# Fitting a helical minibinder to a sigma subunit

An arginine stands out on this target, an RNA polymerase sigma subunit from Erysipelotrichaceae. Both helices of an 89-residue minibinder meet it, bringing aromatic, polar and acidic side chains.

Target sequence: MDLEEMYEQHARQVYLYLLSLSHDAALSEDLTQETFLKASVKIRGFRHESTLSSWLCTIARNQYFDFCRGKKRDPAGDGSLVLQGMDDPRDLRVFACLHKLPEPYREIVWLRVYGLLSFAEIAEIFCRSESWSRVMYHRGRCRLRELWEREWEEDCHD

Starting binder: RARERLRRIREELRPLWREQLREAAEELLFLIQTARRRRRGAGGDEEERERVEIEADDEFEAGLERMQRAADRAFQRQARAVRRRLRRR

Here is the predicted structure of the unmutated complex.
Amino acid sequence: MDLEEMYEQHARQVYLYLLSLSHDAALSEDLTQETFLKASVKIRGFRHESTLSSWLCTIARNQYFDFCRGKKRDPAGDGSLVLQGMDDPRDLRVFACLHKLPEPYREIVWLRVYGLLSFAEIAEIFCRSESWSRVMYHRGRCRLRELWEREWEEDCHD
Amino acid sequence: RARERLRRIREELRPLWREQLREAAEELLFLIQTARRRRRGAGGDEEERERVEIEADDEFEAGLERMQRAADRAFQRQARAVRRRLRRR
């Protein structure tokens, strides 16, 4: 599989995962490209026990943390959202709630829903059991719903 | 050079990235709005309730997963078309 085919098949998944970490659409596009460039070098020596999706997401996560170290930036971010091209107030509100979701819940919800990773694949990324990933996903959904309902109640009082 | 080839593909796919961001927001909102509300004041075992809720979520997840796989296949088809266009130069 050449670089461009690998990108075609997996870039959506990697992009959305990086977005969950960075909350920055432009940065996520840049890091997606860097992830696939690094993967193309590493793929020749990789005879792996993990899925390609899990492997790529692990590289992407490392790329993001390396970026943060180089910029002396907290990987959890600074609380801001940089979502270029998103103008709908409802969409911004949804992502604002997601931004308030603590880790590991935020990563796991994104990986499951948008990365389409199985709970076993998510467990590989976090070096945990499959059952752990199921429980964290469930709790993450519950917390996200609570955050959303709190924002709704605040709008009603305003 | 691989970097330049990917950069061209990324630039051609940028409208699709923005579409993916909007779709992600819509589907996340759908996930929030259709999630079961947790019942308050139930006198049962919280661990048993959590287990039941996780099991109930599986049917909902199957539907959401089908929608997301369709979106993923649509993206891949468009990305393949872009790749083929750029290779014909």

Every structure and outcome here is a model's prediction, not an experimental result. Each variant changes the current lead, the best binder so far, beginning with the starting design.

## 1. Ala25→Thr

Ala25, on the binder's first helix, rests against target Asp91 and Phe95. The change is predicted to be detrimental to binding. Threonine trades target Phe95 for Val94, and the neighboring binder backbone loses its hydrogen bond to target Tyr114. A branched side chain may be awkward in this snug spot.

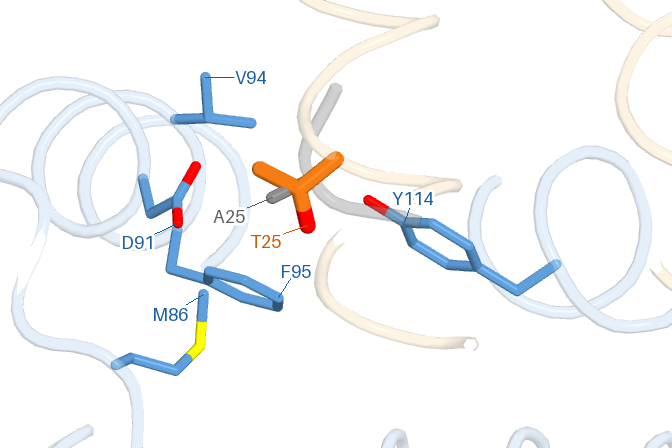
Ala25→Thr, with the old side chain gray, the new one orange, and target residues including Asp91, Val94 and Phe95 blue. Each close-up shows one of several predicted models, with close polar atoms joined by dashes; the text follows the consensus of the predictions, so the two can differ.

## 2. Leu6→Ile/Arg14→Lys

On the first helix, Leu6 nestles among target Leu3, Tyr7, Gln33 and Leu37, while Arg14 forms a salt bridge with target Glu29. My read on the pair: a loss in predicted affinity. Isoleucine misses Leu37, and lysine only grazes Glu29. Both swaps preserve chemical character but alter shape, and either could be responsible.

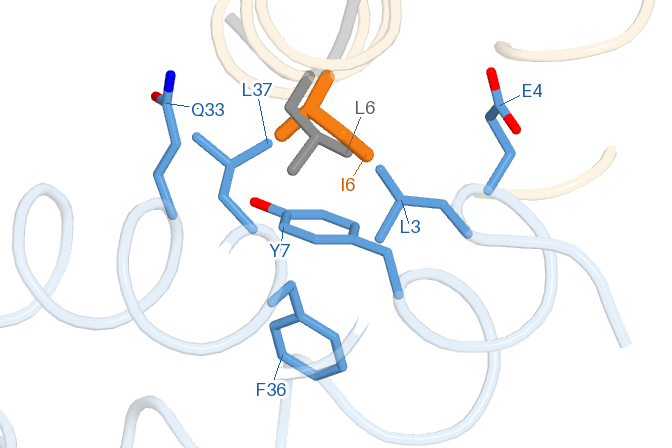
Leu6→Ile among target Leu3, Tyr7, Gln33 and Leu37.

## 3. Glu53→Ser

Glu53, on the second helix, hydrogen-bonds to target His138. The short version: worse binding is expected. Serine finds no lasting partner, and binder Glu50 lets go of target His138 and Arg139. Serine may be too short to bridge the gap.

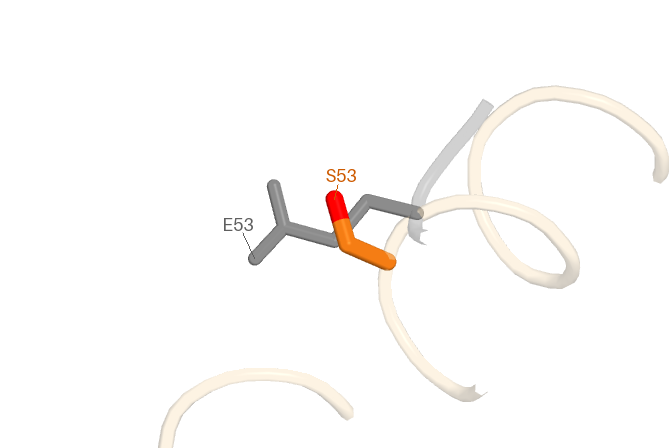
Glu53→Ser, with the old binder laid onto the new pose and no target residue near enough to draw.

## 4. Leu6→Gln

Leu6 fills the largely nonpolar patch around target Leu3, Tyr7 and Leu37. Glutamine is predicted to make the interaction much weaker. No reliable bound structure emerges, but burying a polar amide among these side chains is plausibly costly.

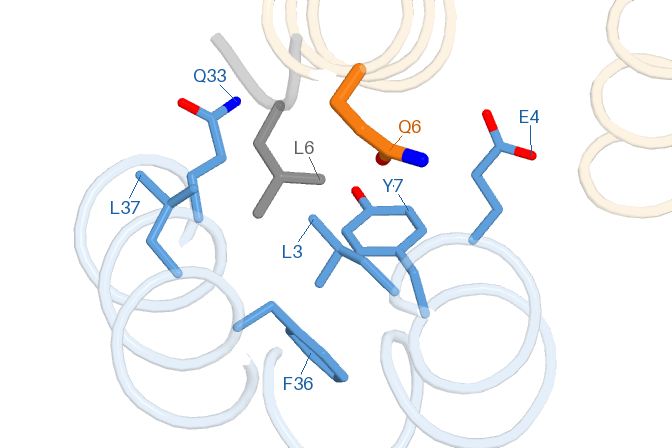
Leu6→Gln beside target Leu3, Tyr7, Phe36 and Leu37.

## 5. Gln20→Lys/Glu61→Asn

Gln20 on the first helix hydrogen-bonds to target Arg12, and Glu61 on the second to target Tyr137. Predicted binding deteriorates sharply, leaving the binder's placement uncertain. Lysine may repel Arg12, while asparagine removes a negative charge near target Arg141. Their effects cannot be separated.

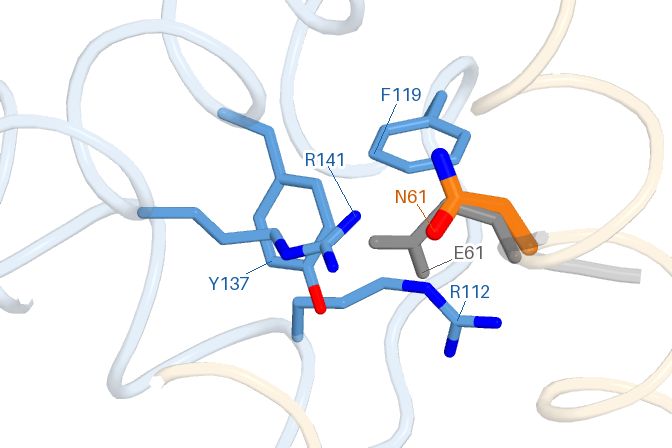
Glu61→Asn with target Arg112, Phe119, Tyr137 and Arg141.

## 6. Leu6→Glu/Leu28→Arg/Ala71→Ile

Leu6 occupies the patch by target Tyr7, and Leu28, farther along the first helix, meets target Val94, Leu98 and Leu144. On the second, Ala71 skims target Arg12. The combination is expected to be very detrimental to binding. There is no dependable structure to inspect, though placing charges in both hydrophobic patches is a reasonable suspect.

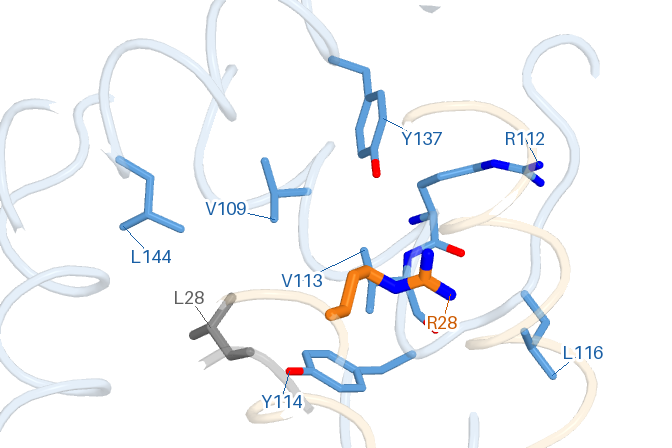
Leu28→Arg laid onto the earlier design's pose, near target Val113, Tyr114 and Leu144.

## 7. Trp17→Leu

Trp17, on the first helix, spreads across target Ala11, Arg12, Tyr15 and Glu29. My read: a gain in predicted affinity, and this variant becomes the current lead.

Leucine keeps only Tyr15, while binder Arg14 settles against target Glu29. A smaller hydrophobic group may let the helix seat more comfortably, but contacts are also lost elsewhere, so the explanation is unclear.

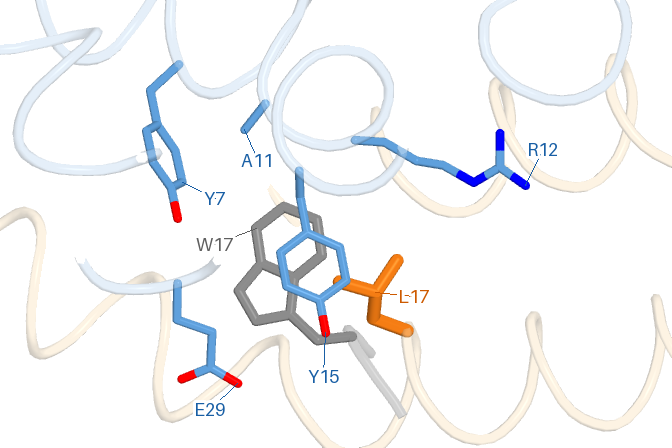
Trp17→Leu with target Ala11, Arg12, Tyr15 and Glu29.

## 8. Arg7→Leu/Ala25→Phe/Phe75→Gln

Arg7 brushes target Gln33, Ala25 sits against target Asp91 and Phe95, and second-helix Phe75 covers target Ala11 and Arg12. In short: much worse predicted binding, with no trustworthy docked arrangement. Crowding at position 25 would fit the threonine result, although losing the ring at 75 could matter too.

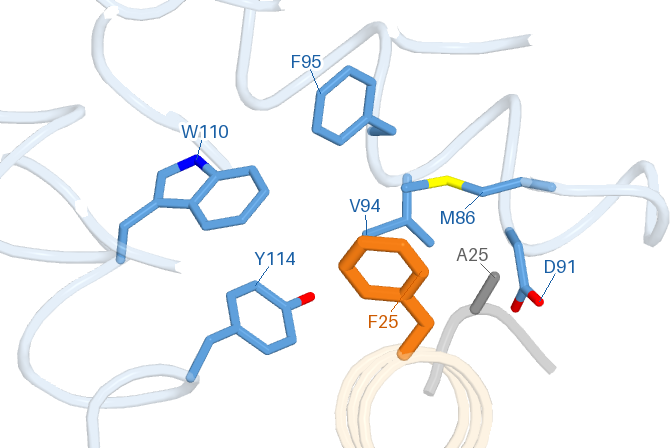
Ala25→Phe among target Asp91, Val94, Phe95 and Tyr114.

## 9. Leu64→Thr/Asp72→Asn

On the second helix, Leu64 touches target Val113 and Asp72 touches target Leu116. Together, the changes make the modelled interaction weaker. Asparagine keeps its contact, but threonine has no steady partner. Lost hydrophobic packing is a plausible cause, as is removing the charge near target Arg12.

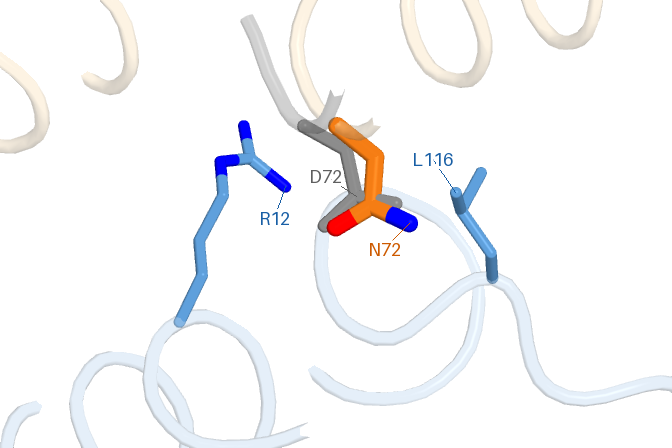
Asp72→Asn beside target Arg12 and Leu116.

## 10. Glu53→Gln

In the current lead, Glu53 forms a salt bridge with target Arg145. Predicted binding holds steady, and the change is not kept. Glutamine hardly reaches Arg145, suggesting that this charge pair contributes little, as is common for salt bridges exposed to water.

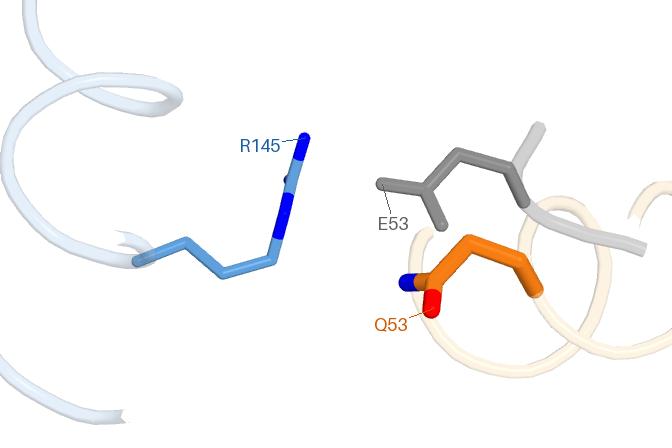
Glu53→Gln beside target Arg145.

## 11. Leu28→Trp/Phe75→Asp/Arg80→Asn

Leu28 now lies against target Val94 and Trp148. On the second helix, Phe75 covers target Ala11 and Arg12, and Arg80 pairs with target Glu8. These changes are predicted to harm binding severely, and no convincing complex results. Tryptophan may be too bulky, aspartate gives up a nonpolar surface, and asparagine cannot form a salt bridge. Any could contribute.

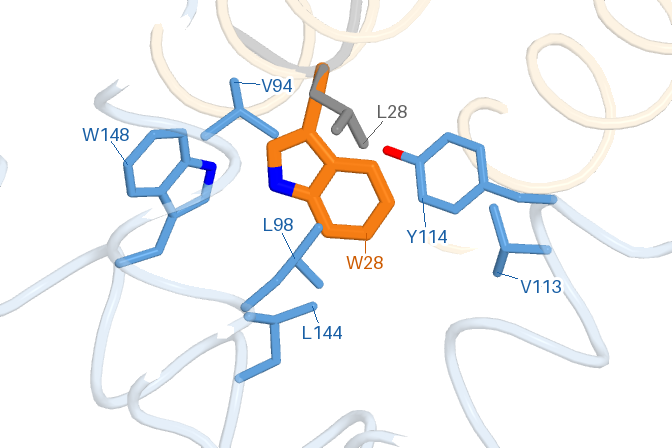
Leu28→Trp among target Val94, Leu98, Leu144 and Trp148.

## 12. Glu53→Gln/Arg83→Phe

Glu53 pairs with target Arg145, while Arg83, late in the second helix, leans on target Glu4 and pairs with Glu8. My read: predicted affinity rises, and both changes enter the current lead.

Phenylalanine keeps the Glu4 contact and reaches target Tyr7, while glutamine again only skims Arg145. Since Glu53→Gln alone is neutral, Phe83 probably supplies the gain, with aromatic packing outweighing the lost salt bridge.

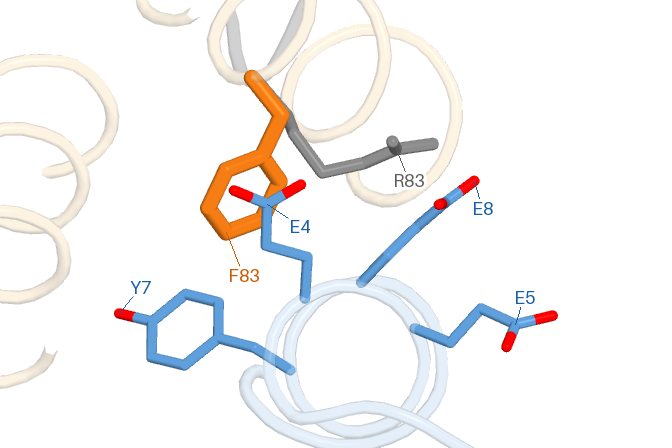
Arg83→Phe with target Glu4, Glu5, Tyr7 and Glu8.

## 13. Ala2→Ile/Arg3→Ile

At the binder's N-terminus, Ala2 grazes target Leu3 and Leu37, while Arg3 touches Leu37 and pairs with target Glu34. The short version: no real change in predicted binding, so neither is kept. Binder Ile2 meets Leu3 and Ile3 retains Leu37. Extra nonpolar contact may offset the missing salt bridge, or this end may matter little.

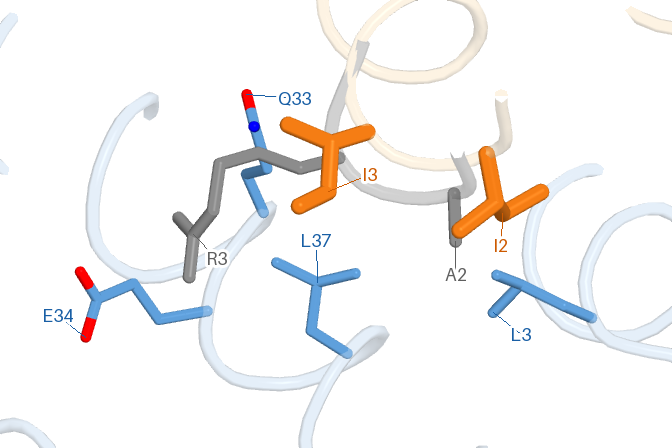
Ala2→Ile/Arg3→Ile near target Leu3, Glu34 and Leu37.

## 14. Arg5→Asn/Leu13→Phe/Ala71→Gly

Arg5 forms a salt bridge with target Glu4, while Leu13 and Ala71 lightly touch target Tyr7 and Arg12, respectively. The computed interaction is weaker than the current lead's. Phenylalanine settles against Tyr7, but asparagine loses Glu4, and glycine remains marginal. The lost charge pair, or glycine's tendency to loosen helices, may outweigh the new packing.

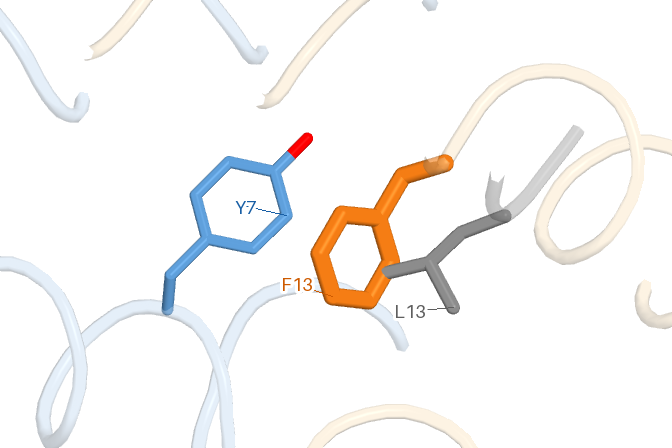
Leu13→Phe beside target Tyr7.

## 15. Arg10→Gln/Gln20→Glu/Leu29→Trp

Along the first helix, Arg10 engages target Glu29, Asp30 and Gln33, Gln20 hydrogen-bonds to target Arg12, and Leu29 touches target Arg90 and Trp152. Predicted binding deteriorates.

Glutamate gains a salt bridge to Arg12, and tryptophan adds target Val94. Glutamine holds Glu29 but gives up Asp30 and Gln33. That loss may dominate, though no change is isolated here.

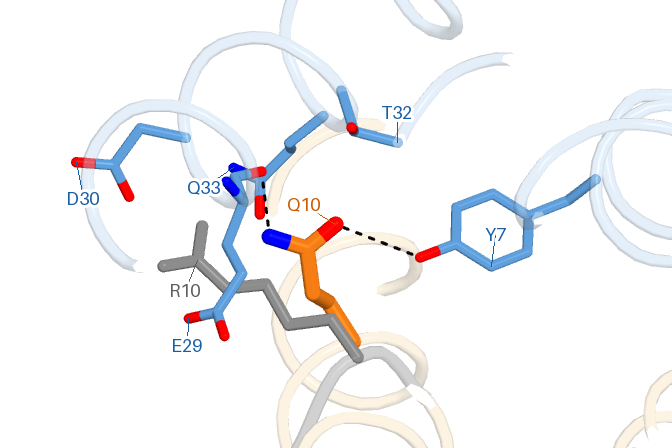
Arg10→Gln with target Glu29, Asp30 and Gln33.

## 16. Leu29→Phe/Ile32→Leu/Glu61→Asp

Leu29 touches target Arg90 and Trp152, Ile32 rests on target Trp148, and Glu61 links target Tyr137 and Arg141. The combination is predicted to benefit binding, and all three changes are kept.

Phenylalanine adds target Val94 and Trp148, leucine retains Trp148, and aspartate preserves both the hydrogen bond and the salt bridge. Binder Gln33 also gains a hydrogen bond to Trp148. Fuller packing around the target's tryptophans is a plausible reason, but the credit belongs to the set.

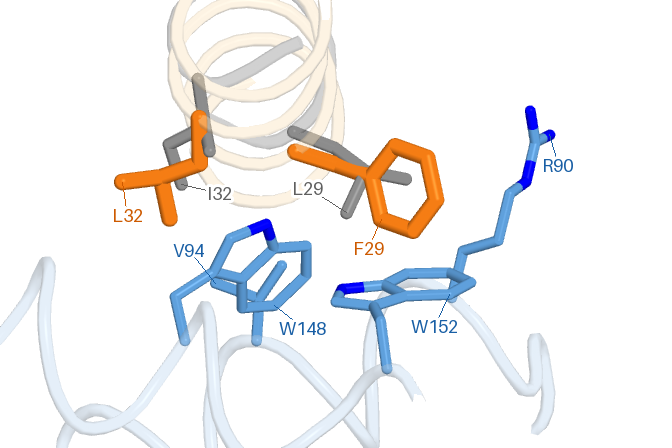
Leu29→Phe/Ile32→Leu with target Arg90, Val94, Trp148 and Trp152.

## What this target wants from a binder

The best design is variant 16, carrying Trp17→Leu/Leu29→Phe/Ile32→Leu/Glu53→Gln/Glu61→Asp/Arg83→Phe. It has a confidently modelled interface and is predicted to bind far better than the start.

Final binder: RARERLRRIREELRPLLREQLREAAEELFFLLQTARRRRRGAGGDEEERERVQIEADDEFDAGLERMQRAADRAFQRQARAVFRRLRRR

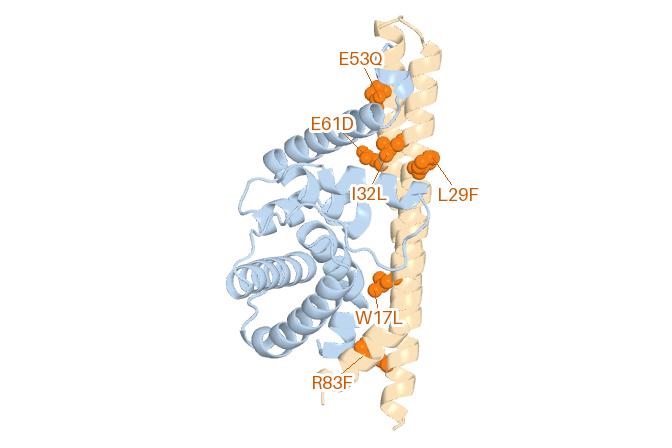
The final complex, with the target pale blue, the binder pale orange and side chains that differ from the start as orange spheres.

The predictions favor well-fitted hydrophobic side chains along the binder's first helix. The clearest cases are leucine at 6 beside target Tyr7 and Leu37, leucine over tryptophan at 17 against target Tyr15, and a small alanine at 25. Combined changes also support binder Leu28, Phe29 and Leu32 across the target's Val94, Leu98 and Trp148 surface. On the second helix, they favor phenylalanine at 83 against target Tyr7 and, less certainly, keeping Leu64 and Phe75.

Around this core, the favored designs retain polar partners: binder Arg5, Arg10, Arg14 and Arg80 face target acids, Gln20 meets target Arg12, and an acid at 61 meets target Tyr137 and Arg141. Binder position 53 accepts glutamate or glutamine, so length seems to matter more there than charge.

The predictions argue against a polar residue at binder position 6, added bulk at 25 and serine at 53. More tentatively, they disfavor charge or a large ring at 28, and polar replacements at 64 and 75.